User: The target is a SPOR domain-containing protein from Streptomyces.

Target sequence: MSTLTAQMSSDGGPWRLYVVLYGESEWPTARFASGPVPTGADRREALAALGYEVVPGAEWAWIEDSQKPDDDSTPVVLIAAVDVREQEEVTA

Starting nanobody: QWQLVESGGGLVQAGGSLRLSCTASGFRVSKKAMAWYRQTAGNEREWVAFIDLEGRLPYAKSVKGRFTISRDNAKNTVYLQMNSLKPEDTAVYYCATDGWDPDKDIGRLYWGQGTPVTVSS

The two are predicted to dock like this:
Amino acid sequence: MSTLTAQMSSDGGPWRLYVVLYGESEWPTARFASGPVPTGADRREALAALGYEVVPGAEWAWIEDSQKPDDDSTPVVLIAAVDVREQEEVTA
Amino acid sequence: QWQLVESGGGLVQAGGSLRLSCTASGFRVSKKAMAWYRQTAGNEREWVAFIDLEGRLPYAKSVKGRFTISRDNAKNTVYLQMNSLKPEDTAVYYCATDGWDPDKDIGRLYWGQGTPVTVSS
Repeated sequence: MSTLTAQMSSDGGPWRLYVVLYGESEWPTARFASGPVPTGADRREALAALGYEVVPGAEWAWIEDSQKPDDDSTPVVLIAAVDVREQEEVTA
Repeated sequence: QWQLVESGGGLVQAGGSLRLSCTASGFRVSKKAMAWYRQTAGNEREWVAFIDLEGRLPYAKSVKGRFTISRDNAKNTVYLQMNSLKPEDTAVYYCATDGWDPDKDIGRLYWGQGTPVTVSS
């Protein structure tokens, strides 16, 4: 219906993606294999499987932090977010 | 461990104002989506206000123009300024953030204990 946020993150292990749904306590989730950052195509495929698409023109925003926020010797946490919307029904 | 502690709830007359606070520990509020929800007796929790990672501040239609969500990164605190309060705003207000549930392997909301707000007519 309206614009929502998808978030993708890793703390050194497998990448995980979920769509934040207002009013729900558990969210549509996709998982990726450990290793490299999922490609744009990987992310679109995962979102489509959840019933979502990136809003045209939206760009992924990247944020990094430390696993322990006050201790920068701890592993890096990477978080990405993008505007998404529910996919429209496909033509019959 | 992550913790959210709400405060600032209480009794207020209709037309009044109240500011709720939510102090986080174990993470930085600047690095998380943060939200306020509320729950009246016998009903599901309903979304009130949200700060997303991209800085958007969406509000539920019932509170838009009256409530303002904000954050103070130095204090690691999120606020909900509630103006022009109505009796129907009476609820327990919960601060929430997103996170990964390692046991269920799923994204979900994590909640604070809640702070009750009563608006009398």

All structures and binding effects here are computed predictions rather than measurements.

The first candidate carries D105→G in CDR3. Is it a worse binder than the starting design?

Reply: Yes, it is predicted to bind far worse. D105 forms a salt bridge and a backbone hydrogen bond with target R31. With glycine, the nanobody cannot be placed reliably on the target, so there are no new contacts to explain the size of the drop. The starting design stays.

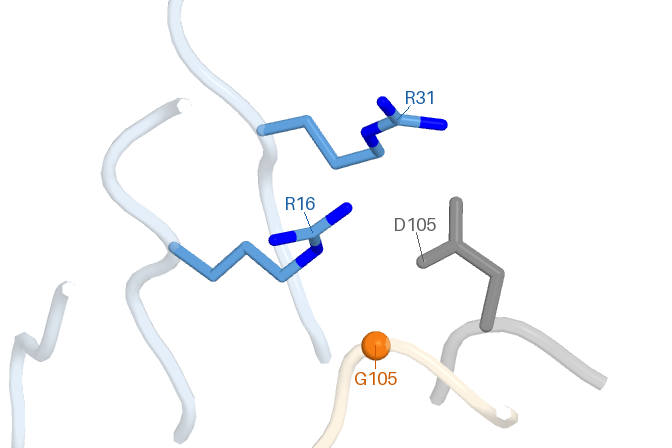
D105→G near target R16 and R31, with the old side chain gray, the new one orange and target residues blue. Only one of the repeated predictions is pictured each time, with dashes for its possible hydrogen bonds; the text counts only contacts that most of the models share.

User: Predict how E54→L in CDR2 affects complex formation.

Reply: Complex formation is predicted to be strongly favoured. E54 puts a negative charge close to target D83, which is also negative, whereas leucine rests against target T5, A81, V82 and D83. The gain probably combines relief of that repulsion with new nonpolar packing. This candidate becomes the best design so far.

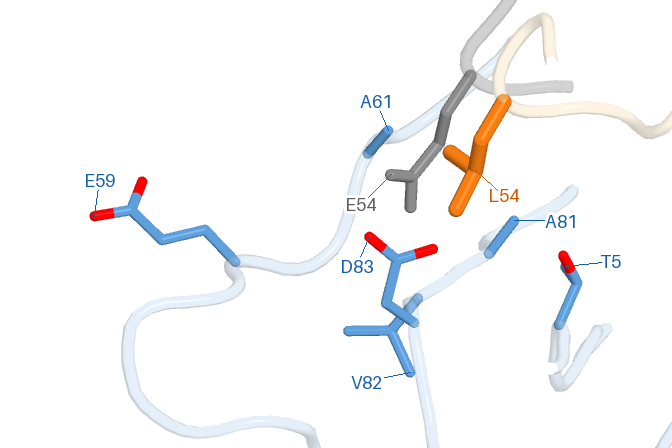
E54→L with target T5, E59, A61, A81, V82 and D83.

User: F50→W, also in CDR2: keep or toss?

Reply: Keep; predicted binding improves. F50 lies against target V20 and Y22, and tryptophan retains those contacts while also reaching target W27. The larger ring seems to cover this hydrophobic patch more fully. W50 is carried forward with L54.

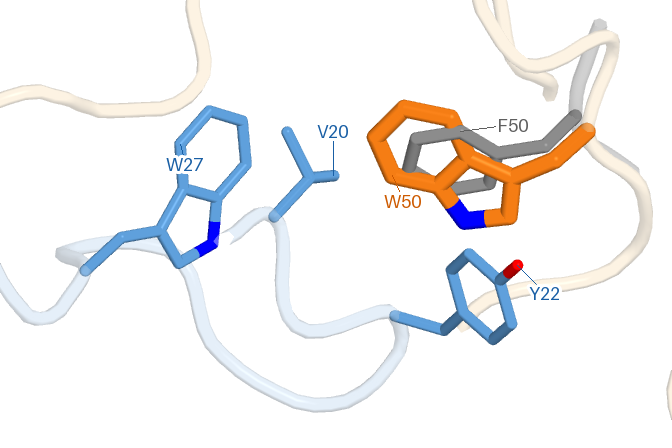
F50→W with target V20, Y22 and W27.

User: What does D105→G do to affinity in this new background?

Reply: It leaves predicted affinity about the same. Glycine gives up the salt bridge to target R31 and only grazes target T29 and R31, while binder D52 gains a hydrogen bond to target Y22. Perhaps the improved CDR2 now holds the nanobody in place well enough to tolerate the loss. D105 stays.

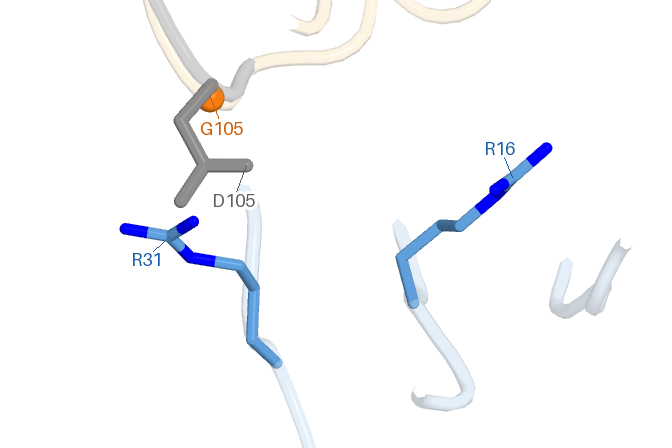
D105→G beside target R16 and R31.

User: Does D52→T in CDR2 do anything to binding at all?

Reply: Yes, it is predicted to strengthen it. D52 hydrogen-bonds to target T5, whereas threonine leans on target Y22. Binder R56 also loses its hydrogen bond to target T5. A compact, uncharged side chain against the aromatic ring may be worth more than those polar contacts. T52 joins L54 and W50 in the best design so far.

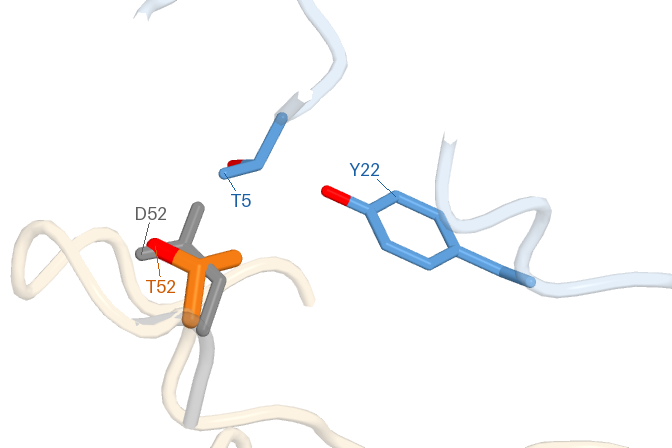
D52→T with target T5 and Y22.

User: Is a candidate with G26→A in CDR1 worse than the best design so far?

Reply: No, it is expected to bind about the same. Both glycine and alanine merely brush target P69, so the added methyl group appears to have little to engage. Binder G26 stays.

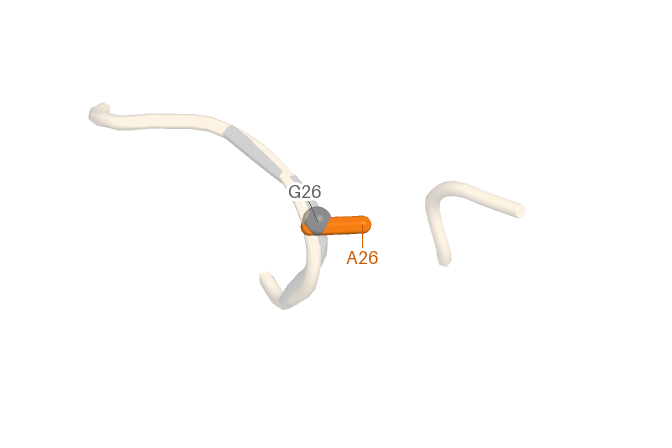
G26→A, with no target residue near enough to be drawn.

User: What is the prediction for complex formation with G107→S in CDR3?

Reply: It is predicted to be strongly disfavoured. The backbone of G107 hydrogen-bonds to the backbone of target W27 and to target T29. Serine preserves those bonds, adds another to T29 and touches target Y18. Elsewhere, however, binder W100 loses contact with target Y18, binder I106 with target T29, and binder R28 loses its salt bridge to target D70. A side chain in this tight spot probably displaces its neighbours, and the mutation is dropped.

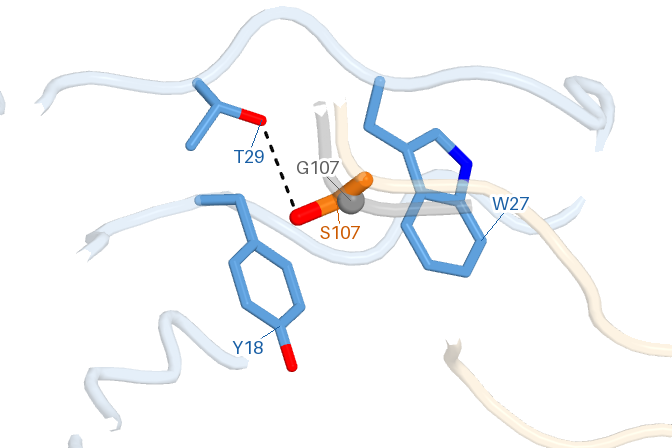
G107→S with target Y18, W27 and T29.

User: Keep or toss A33→V in CDR1?

Reply: Toss; modelled binding worsens. Alanine makes only glancing contact with target Q7, and valine with target Q7 and V20. These contacts do not explain the loss, though the branched side chain may be harder to accommodate.

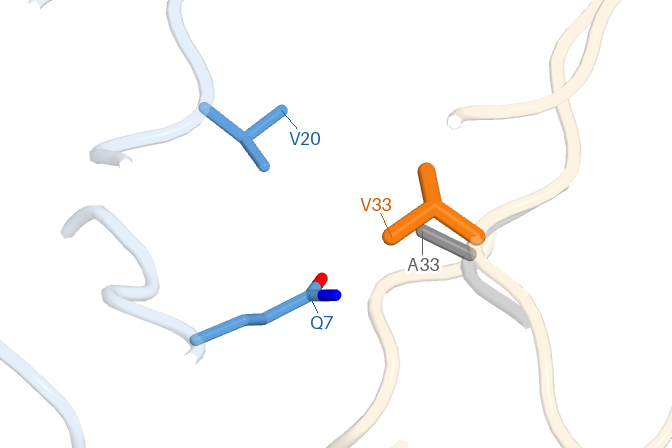
A33→V with target Q7 and V20.

User: What does L54→H in CDR2 do to affinity?

Reply: It reduces predicted affinity. Histidine still touches target V82 and D83 and gains a hydrogen bond to D83, but it loses leucine's packing against target T5 and A81. Together with the result for glutamate, this suggests that nonpolar coverage suits the site better than a polar group does. L54 stays.

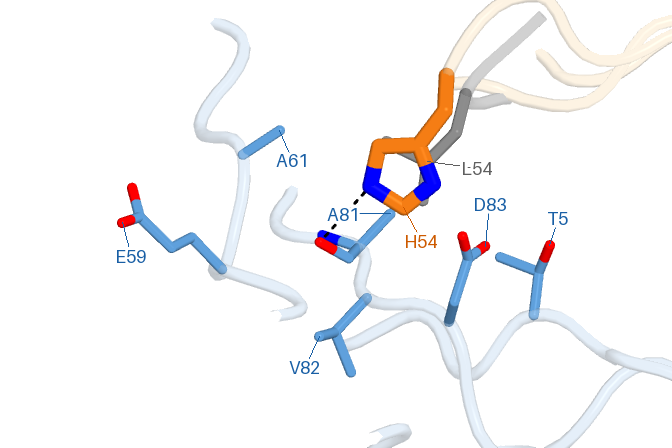
L54→H with target T5, E59, A61, A81, V82 and D83.

User: Does D105→P in CDR3 change binding at all?

Reply: Not really, it is predicted to be neutral. Proline remains against target R31 but lacks aspartate's salt bridge and backbone hydrogen bond to it. Binder W100 gains contact with that same arginine, which may compensate. The mutation is not adopted.

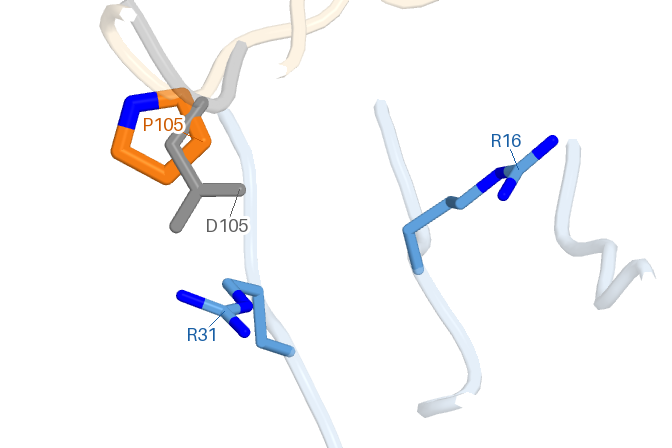
D105→P with target R16 and R31.

User: Is the nanobody a worse binder after K31→R in its CDR1?

Reply: No, computed binding is about the same. Lysine and arginine both lie along target I63 and D65 and hydrogen-bond to the backbone of target E64. Either long, positive side chain seems able to do this job, and the binder retains K31.

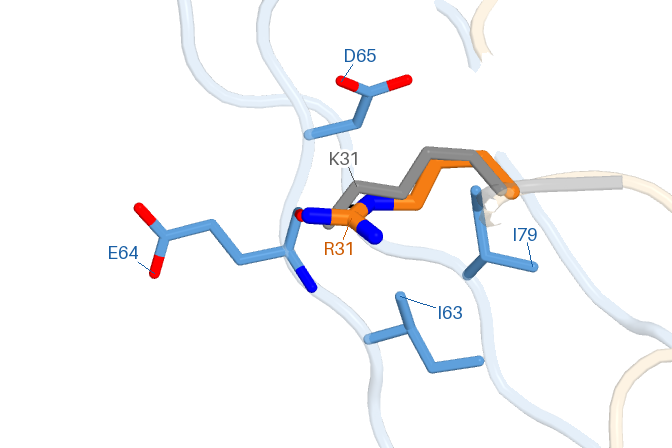
Binder K31→R with target I63, E64, D65 and I79.

User: Predict the effect of G107→I in CDR3 on complex formation.

Reply: Complex formation is predicted to be strongly disfavoured. Isoleucine presses against target Y18 and W27, but glycine's backbone hydrogen bonds to target W27 and T29 disappear. Binder W100, I106 and R56 also lose their packing against target Y18, T29 and T3, respectively. Since a small polar residue and a bulky nonpolar one both fare badly, the loop probably needs glycine to sit this close to the target. G107 stays.

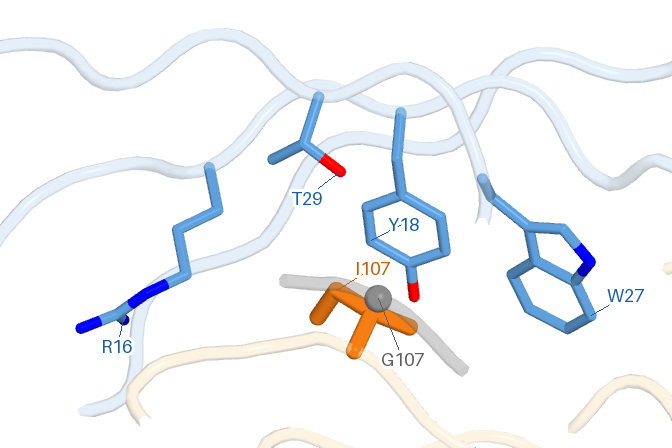
G107→I with target R16, Y18, W27 and T29.

User: L109→V in CDR3: keep or toss, for binding?

Reply: Either, as predicted binding is essentially unaffected. Like leucine, valine touches target S25 and W27 and makes a backbone-to-backbone hydrogen bond with S25. The shorter hydrophobic side chain appears sufficient, but with no clear gain, L109 remains.

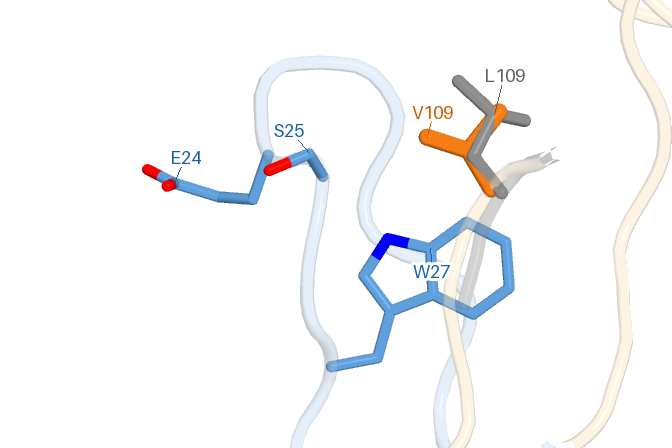
L109→V with target E24, S25 and W27.

User: What happens to affinity with I106→S in CDR3?

Reply: It is predicted to fall. Isoleucine sits against target E26 and T29, while serine hardly reaches T29. Binder K104 also loses its salt bridge to target E26, and binder G107 its backbone hydrogen bonds to target W27 and T29. The bulk of isoleucine likely braces this stretch of the loop, so I106 stays.

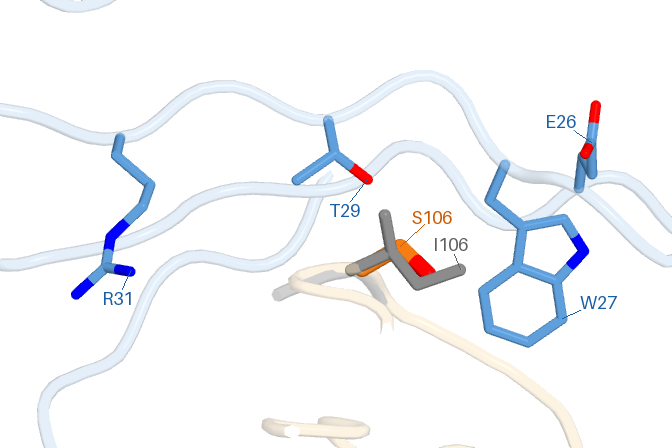
I106→S with target E26, W27, T29 and R31.

User: Does T52→Q in CDR2 have any effect on binding?

Reply: Not really, the prediction is neutral. Glutamine trades threonine's contact with target Y22 for a hydrogen bond to target T5. Binder R56 regains its own bond to T5, while binder L54 loses contact with target D83. Aspartate also bonds to T5 yet fares worse than threonine, so removing the negative charge may matter more here than touching Y22. T52 is retained.

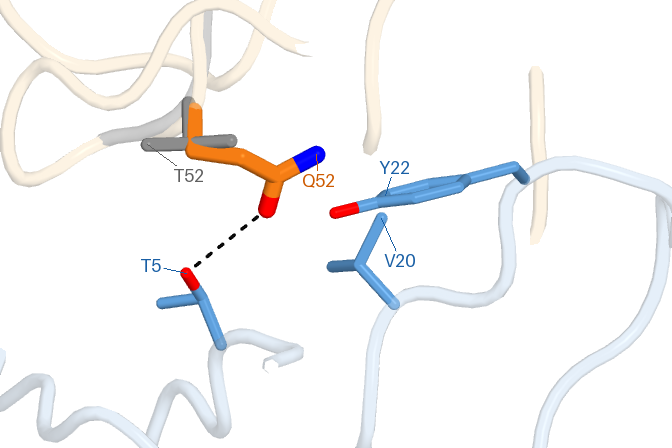
T52→Q with target T5, V20 and Y22.

User: Does W100→Y in CDR3 make a worse binder than the best design so far?

Reply: No, it is predicted to bind about as well. Tryptophan spans target R16, Y18 and T29, whereas tyrosine keeps only R16, and binder I106 loses contact with target T29. The contacts do not explain why this costs so little. W100 stays.

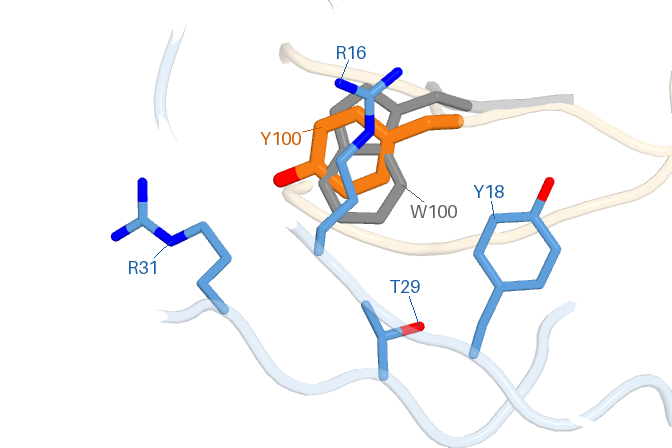
W100→Y with target R16, Y18, T29 and R31.

User: Predict what D105→G does to complex formation with T52 now in place.

Reply: It is predicted to leave complex formation about the same. Glycine loses the salt bridge and packing with target R31 but keeps the backbone hydrogen bond, and binder W100 gains contact with that arginine. The salt bridge again looks dispensable in an improved background, although the same mutation is very costly in the starting design. D105 is left in place.

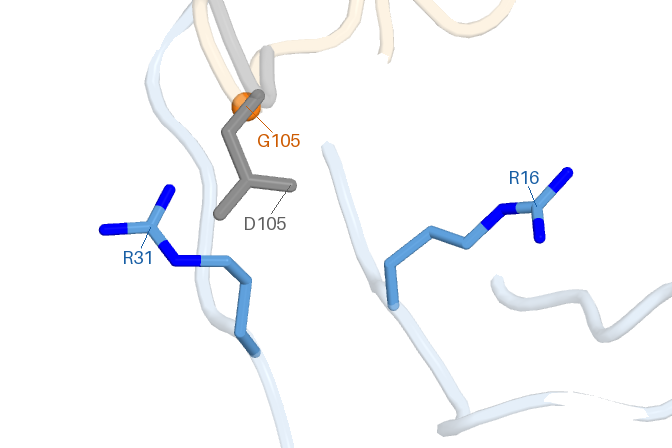
D105→G shown with target R16 and R31.

User: Which design is best overall?

Reply: The candidate combining F50→W, D52→T and E54→L, all in CDR2. It is predicted to bind far better than the start, and its interface is modelled with confidence.

Final sequence: QWQLVESGGGLVQAGGSLRLSCTASGFRVSKKAMAWYRQTAGNEREWVAWITLLGRLPYAKSVKGRFTISRDNAKNTVYLQMNSLKPEDTAVYYCATDGWDPDKDIGRLYWGQGTPVTVSS

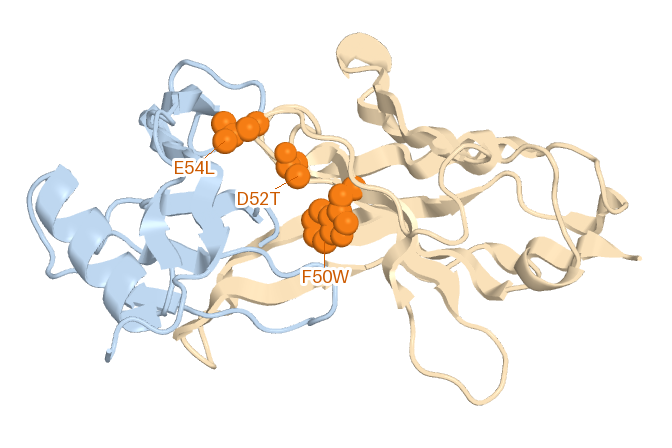
The whole final complex, with the target pale blue, the binder pale orange and the changed side chains W50, T52 and L54 as orange spheres.

User: What does this target want from a binder?

Reply: In CDR2, the predictions favour a large aromatic at position 50 over target V20, Y22 and W27, an uncharged residue such as threonine or glutamine at 52, and a nonpolar leucine at 54 against target T5, A81, V82 and D83.

In CDR3, they favour glycine at 107, with its backbone bonded to target W27 and T29, and a bulky hydrophobic neighbour at 106. Binder D98 hydrogen-bonds to target Q7 and Y18, and binder R28, R56 and K104 pair with target D70, D83 and E26, respectively, though no candidate tests these positions directly.

Conservative mutations at binder positions 26, 31, 100 and 109 make little predicted difference, and 105 tolerates glycine or proline once CDR2 is improved. The predictions argue against negative charge at 52 or 54, histidine at 54, valine at 33, a small polar residue at 106 and, especially, an added side chain at 107.